# Tuning an antibody Fv against a Snodgrassella HMA domain

The surface this Fv covers takes in two helices of the target, the loop leading into the first, and the C-terminal stretch following the second. It mixes small residues and exposed backbone with scattered charges. The target is an HMA domain-containing protein from Snodgrassella.

Target sequence: MQMVQFKIDGMTCEGCARSVTSALQGSPGVETVAVNFATGLADVGFNESLTNIDTLKAAVEAAGFDVV

Starting Fv: VH: EVKLEESGGGLVQPGRSMKLSCVASGFTVEKNAANWVRQSPEKGLEWIAQIFGELADYETYYSDSVKGRFTISRDDSKSSVYLQMKNLRSEDMGIYYCTWRIPYGYNWGQGTSVTVSS VL: DVVMTQTPLSLPVSLGDQASISCRSSQSLLHSDAESRLHWYLQKPGQSPKLLIHRASNLFSGVPDRFSGSGSGTDFTLKISRVEAEDLGVYFCSQKRGFAMTFGGGTKLELK

Here is the predicted structure of the unmutated complex.
Amino acid sequence: MQMVQFKIDGMTCEGCARSVTSALQGSPGVETVAVNFATGLADVGFNESLTNIDTLKAAVEAAGFDVV
Amino acid sequence: EVKLEESGGGLVQPGRSMKLSCVASGFTVEKNAANWVRQSPEKGLEWIAQIFGELADYETYYSDSVKGRFTISRDDSKSSVYLQMKNLRSEDMGIYYCTWRIPYGYNWGQGTSVTVSS
Amino acid sequence: DVVMTQTPLSLPVSLGDQASISCRSSQSLLHSDAESRLHWYLQKPGQSPKLLIHRASNLFSGVPDRFSGSGSGTDFTLKISRVEAEDLGVYFCSQKRGFAMTFGGGTKLELK
């Protein structure tokens, strides 16, 4: 399992952290997700043989947020 | 396999209203943000509006050029996003695309034409 | 507010030529992760725009490796090492900072 931290722009609403969490949790190979709305940081644990950082970024961006 | 199909365009007189629709298929829509972008010869590509998914409370954002006149909405049970356009002006003329954020970028529909003419 | 300026507006080429297209933004597109939020699209005649390159230099899936992107901050370049007929059309740079997208005016890649 590898860990990555994303800085996420665009979390300007109360539901935004739920949306980011759901996008990441729904990605194959994701094992842990912790999103902090106040800081805009998401900590993601994932199985690198099943997914990669770019795929995880794409999932967040599909939900409407930017990984910065 | 992702497909976006816009409809509802056509000829409209200035000051009138029109509603555009976009039906998405080939992916689960509920988590994804959707947008409208228009294209005209004079202004090129111009972003119009975005709507978030249900978990982000369907929050909406608009460009200043359409704020107060256009409303973006969605119906996830129909995999659809809409653009209600009121008080249309000649500068609103163009091809309107729905765009849908997807892994690795954006997917665009083929566009629906809006002609504003008296 | 971010204005995107493309040059040239028209780029006549012969097949097999190298092509180079410039995009300049009025504000830096560089974020804290050292990546610039600059994207390139190709719109072929009668079609909608399609993503080619995201974040300045990352090829989108299925895009041939004859395309490359470079630059950072405010100055960006898209290059085609050997132009093919399917590359003809209008190229747009774009940025998304927050919710608003803005686009360059386009560069038409066309045969001489």

Nothing here is measured: structures and binding effects alike are computational predictions. Binder residues carry a VH or VL label and are numbered sequentially along each chain. Each round modifies the template, meaning the best design so far.

## Round 1: VH N32V/R101S

VH N32 rests against target A62, while VH R101 lies over A62 and G64 and forms a salt bridge with D66. Should these changes be adopted, the target is predicted to be held more weakly, so the template stays. No reliable pose emerges. Losing the salt bridge is a plausible cause, though neither change is tested alone.

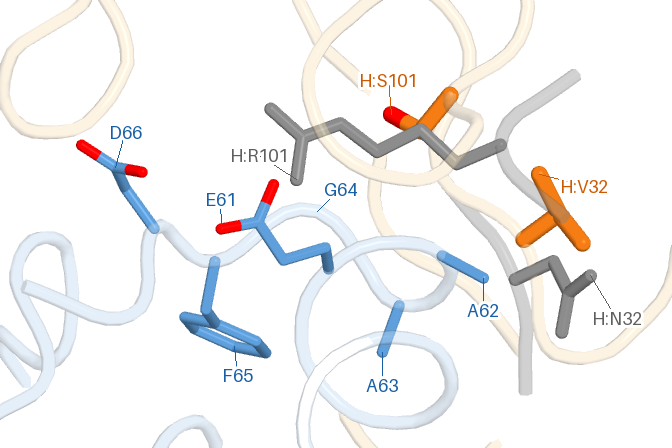
VH R101S/N32V near target E61 through D66, with old side chains gray, new ones orange and target residues blue. In every panel, a dashed line is a polar contact in that particular model; the text counts only contacts that most of the models share.

## Round 2: VH A33H/Q50H

VH A33 shares a backbone-to-backbone hydrogen bond with target A62, and VH Q50 grazes G64. Predicted binding strength for this variant seems lower than for the template, and it is dropped. The binder cannot be placed confidently. Histidines may be too bulky where the backbones approach so closely.

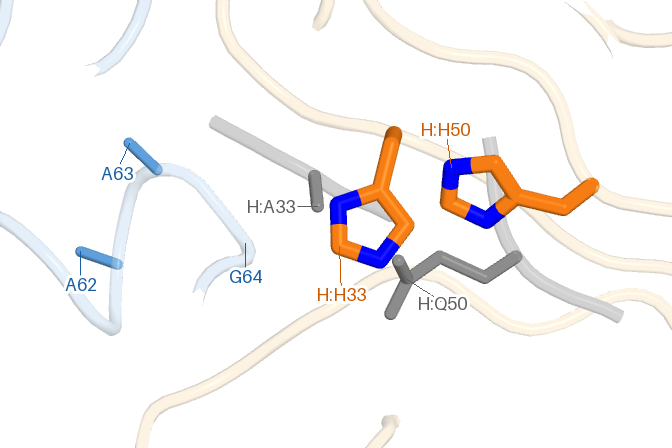
VH A33H/Q50H beside target A62, A63 and G64.

## Round 3: VH Y104N and VL F99Y

VH Y104 brushes target D54, and VL F99 brushes G10 and T12. The binder bearing both changes is modelled to engage the target about as tightly as the template, and neither is kept. VH N104 grazes target E61, while VL Y99 hydrogen-bonds to T12 and the G10 backbone. The VH L55 backbone loses its bond to target R18, perhaps offsetting those gains.

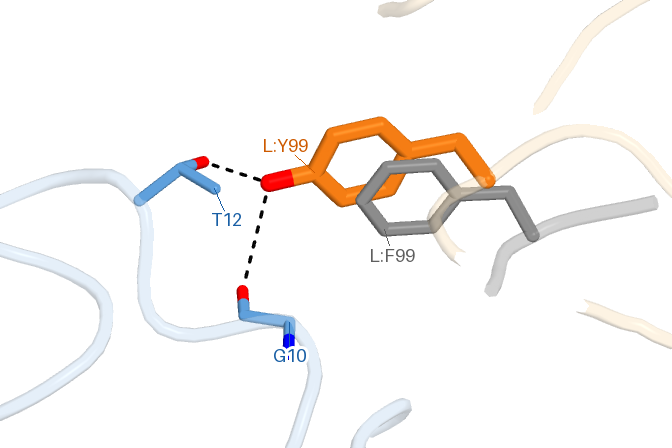
VL F99Y beside target G10 and T12.

## Round 4: VH D57Y and VL R55Y

VH D57 forms a salt bridge with target R18; VL R55 has no consistent partner. Applied to the template, the pair disfavors computed binding and is discarded. There is no dependable pose to inspect, but tyrosine cannot supply the charge that complements R18, which could explain the decline.

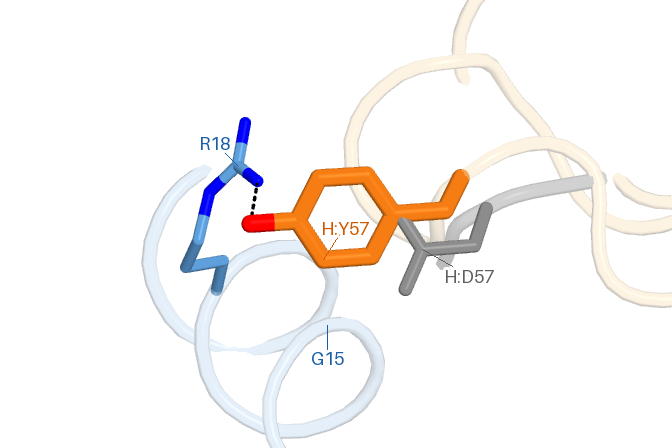
VH D57Y near target G15 and R18.

## Round 5: VL H31D/R97V

VL H31 leans on target V68, and VL R97 makes no lasting contact. Honestly, this mutant looks like an improvement in the predictions, and it becomes the template.

VL D31 keeps the V68 contact and joins VL D33 in pairing with target K57. VL S32 gains hydrogen bonds to the V68 backbone, while VL V97 only skims target D9. Meanwhile, VH K31 loses its bond to the target S22 backbone, and VH N32 leaves A62. Better engagement of CDR-L1 probably outweighs those losses, but the credit belongs to the pair.

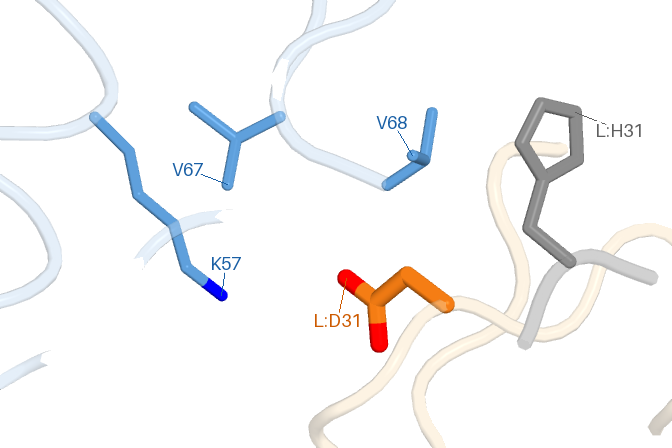
VL H31D with target K57, V67 and V68.

## Round 6: VH F52L/G53L

In CDR-H2, VH F52 covers target A63, G64 and F65, while VH G53 has no stable contact. With both leucines adopted, the target is expected to be held more tightly, and they carry forward. VH L52 retains F65 and VH L53 takes over A63. Two aliphatic side chains may fit this nonpolar patch better than one ring does.

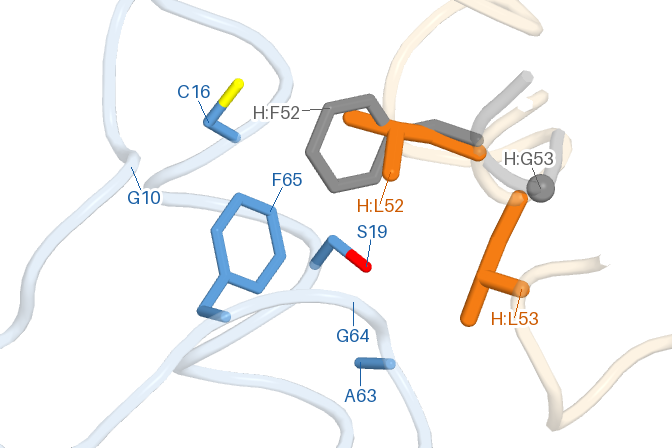
VH F52L/G53L near target S19, A63, G64 and F65.

## Round 7: VH D57S and VL D33N

Both aspartates form salt bridges, VH D57 with target R18 and VL D33 with target K57. Computed binding strength seems lower than for the template, so both acids stay. VH S57 finds no steady partner, and VL N33 merely rests against K57. VL E35 picks up the K57 bridge and VH A56 meets target C16, apparently too little compensation for the lost charge pairs.

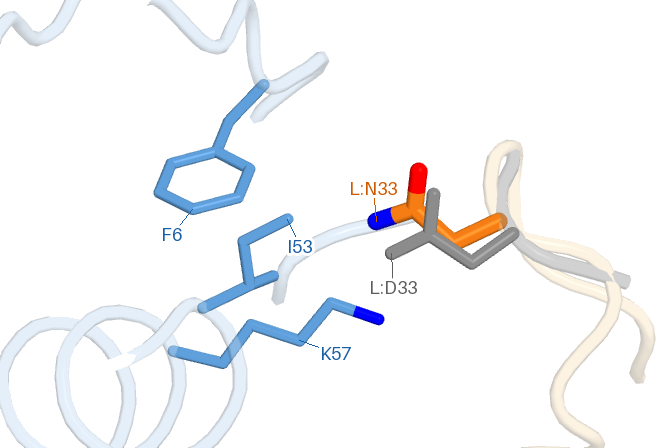
VL D33N with target F6, I53 and K57.

## Round 8: VH L55S

VH L55 sits against target S19, with its backbone hydrogen-bonded to R18. The binder bearing VH L55S is predicted to engage the target far more tightly than the template, and replaces it. Serine keeps both contacts and adds a hydrogen bond to S19. This change stands alone, and it suggests that a small hydroxyl suits this polar helix face better than a greasy side chain.

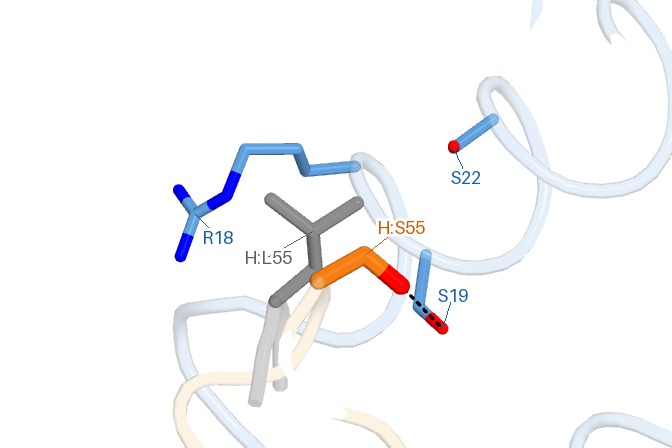
VH L55S beside target R18, S19 and S22.

## Round 9: VL F99Y

VL F99, in CDR-L3, only just reaches target T12. Applied to the template, tyrosine is binding-neutral in the predictions and is not retained. Its T12 contact is equally faint, and the hydrogen bonds of round 3 do not reappear.

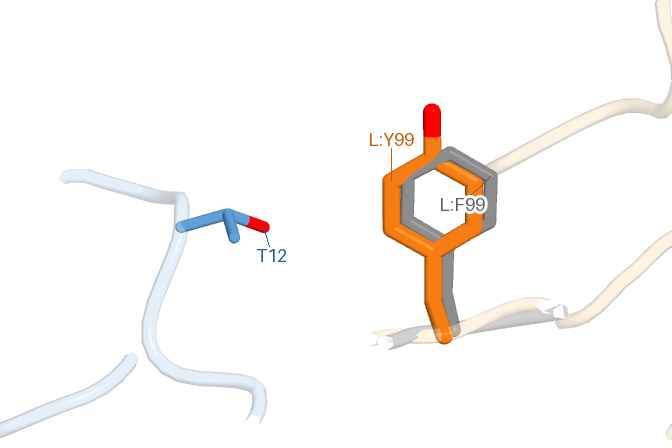
VL F99Y next to target T12.

## Round 10: VL S36H

VL S36 lies in CDR-L1 without consistently touching the target. Honestly, the modelled mutant looks like a wash, and the template stands. Histidine finds no partner either, which probably explains the indifference.

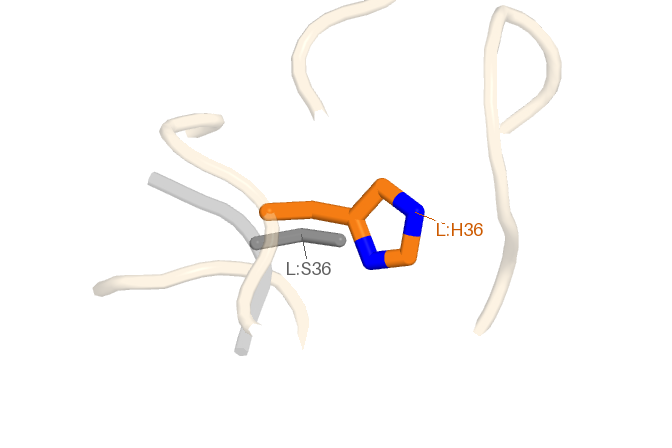
VL S36H, with no target residue close enough to draw.

## Round 11: VL F60I/F99Y

VL F60, in CDR-L2, has no regular target contact, and VL F99 skims target T12. Should both change, the target is expected to be held about equally tightly, so neither carries forward. VL I60 remains unengaged and VL Y99 still only skims T12.

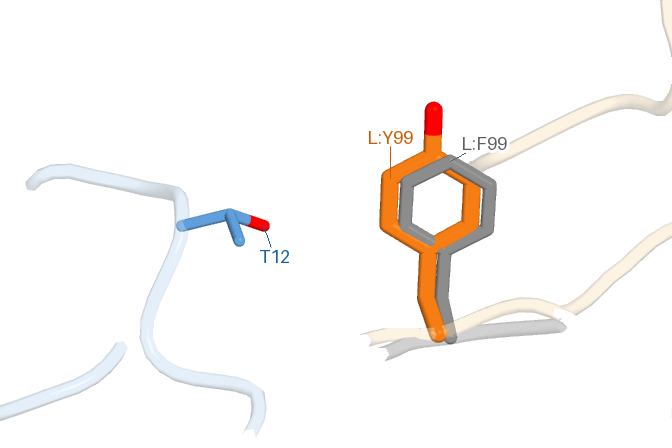
VL F99Y alongside target T12.

## Round 12: VL S36H/F60I

Neither VL S36 nor VL F60 has a steady partner on the target. Predicted binding strength seems level with the template, which is retained. The new side chains also stay unengaged. VL R37 gains a salt bridge to target D9 and VL R55 bonds to the V67 backbone, yet these additions bring no evident benefit.

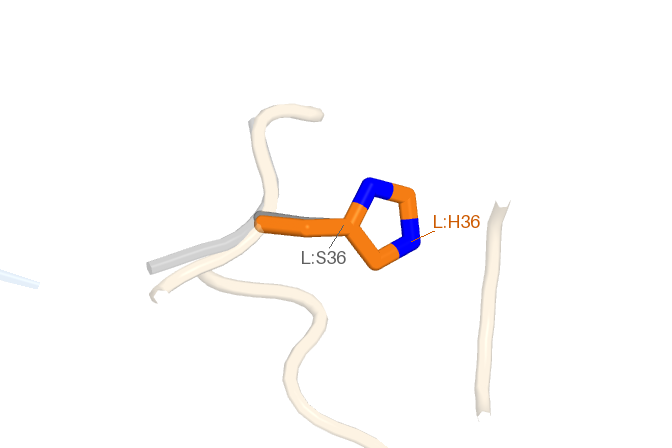
VL S36H, with no target residue within drawing range.

## Round 13: VH L53K and VL D31E

VH L53 nestles against target A63, and VL D31 now just contacts target V68. The binder bearing both changes is computed to engage the target far less tightly than the template, and is set aside.

Both contacts survive, but VH S55 loses its backbone bond to target R18. VL D33 trades its K57 bridge for contact with V68, and VL R37 gains a bond to the target V67 backbone. A lysine charge on a nonpolar patch may unsettle CDR-H2, although the glutamate could also contribute.

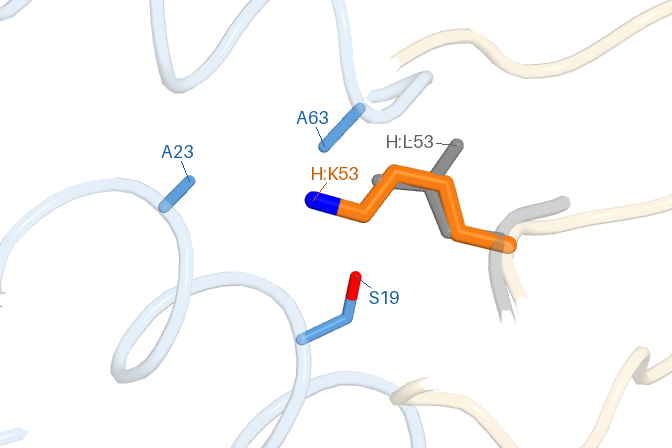
VH L53K near target S19, A23 and A63.

## Round 14: VH S55T and VL R37Y

VH S55 hydrogen-bonds to target R18 and S19, while VL R37 bridges to target D66 and touches V68. Applied to the template, these changes disfavor predicted binding and are left behind. VH T55 preserves serine's contacts and also reaches target S22, whereas VL Y37 hardly meets D66. That makes the lost arginine the likelier cause, without clearing threonine.

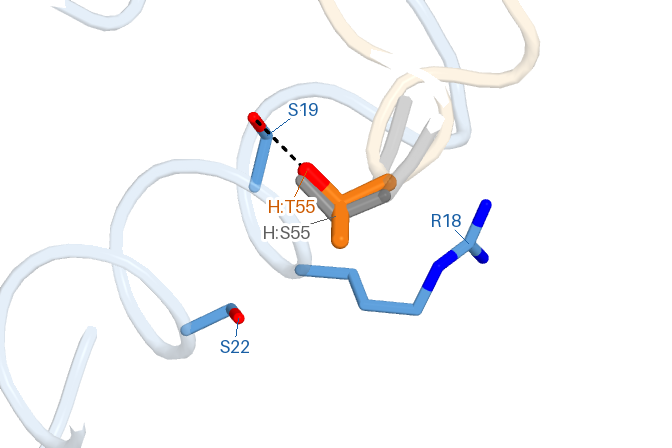
VH S55T with target R18, S19 and S22.

## Round 15: VL D31R/G98S

VL D31 touches target V68, and the VL G98 backbone hydrogen-bonds to target D9. Honestly, the prediction looks like a wash, so the template stays. VL R31 keeps V68 and forms a salt bridge with D9, while VL S98 loses its D9 bond and grazes D66. VL D33 again swaps target K57 for V68, and VL R37 bonds to the V67 backbone. Gains and losses may roughly cancel.

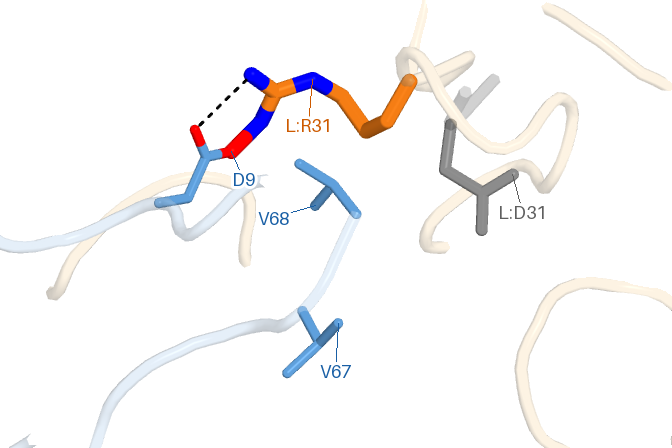
VL D31R near target D9, V67 and V68.

## What this target wants

The best design is the round 8 template, carrying VH F52L/G53L/L55S and VL H31D/R97V. It is predicted to bind far better than the starting Fv, with a confidently modelled interface.

Final Fv: VH: EVKLEESGGGLVQPGRSMKLSCVASGFTVEKNAANWVRQSPEKGLEWIAQILLESADYETYYSDSVKGRFTISRDDSKSSVYLQMKNLRSEDMGIYYCTWRIPYGYNWGQGTSVTVSS VL: DVVMTQTPLSLPVSLGDQASISCRSSQSLLDSDAESRLHWYLQKPGQSPKLLIHRASNLFSGVPDRFSGSGSGTDFTLKISRVEAEDLGVYFCSQKVGFAMTFGGGTKLELK

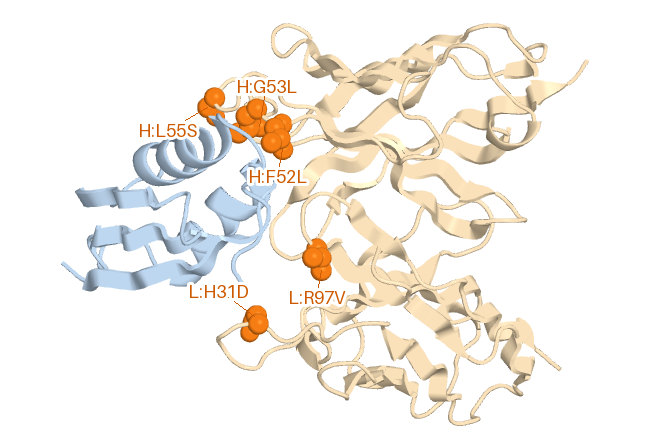
The whole final complex, with the target pale blue, the binder pale orange and side chains that differ from the start as orange spheres.

The predictions favor a CDR-H2 matched to two neighboring surfaces: leucines at VH 52 and 53 for target F65 and A63, and serine at VH 55 for target S19. That serine is the only gain traced to a single change. They also favor complementary charges, with VH D57 facing target R18, VL D33 facing K57, and VH R101, VL R37 and VL K96 gathered around D66. Keeping VH 33 small probably protects its backbone bond to target A62.

VL 31 contacts target V68 with every side chain tried and need not be acidic, while the changes tried at VL 36, 60 and 99 offer no predicted gain. On the evidence of paired changes, the predictions favor avoiding histidines at VH 33 and 50, lysine at VH 53, and the removal of charged partners for target R18 and D66.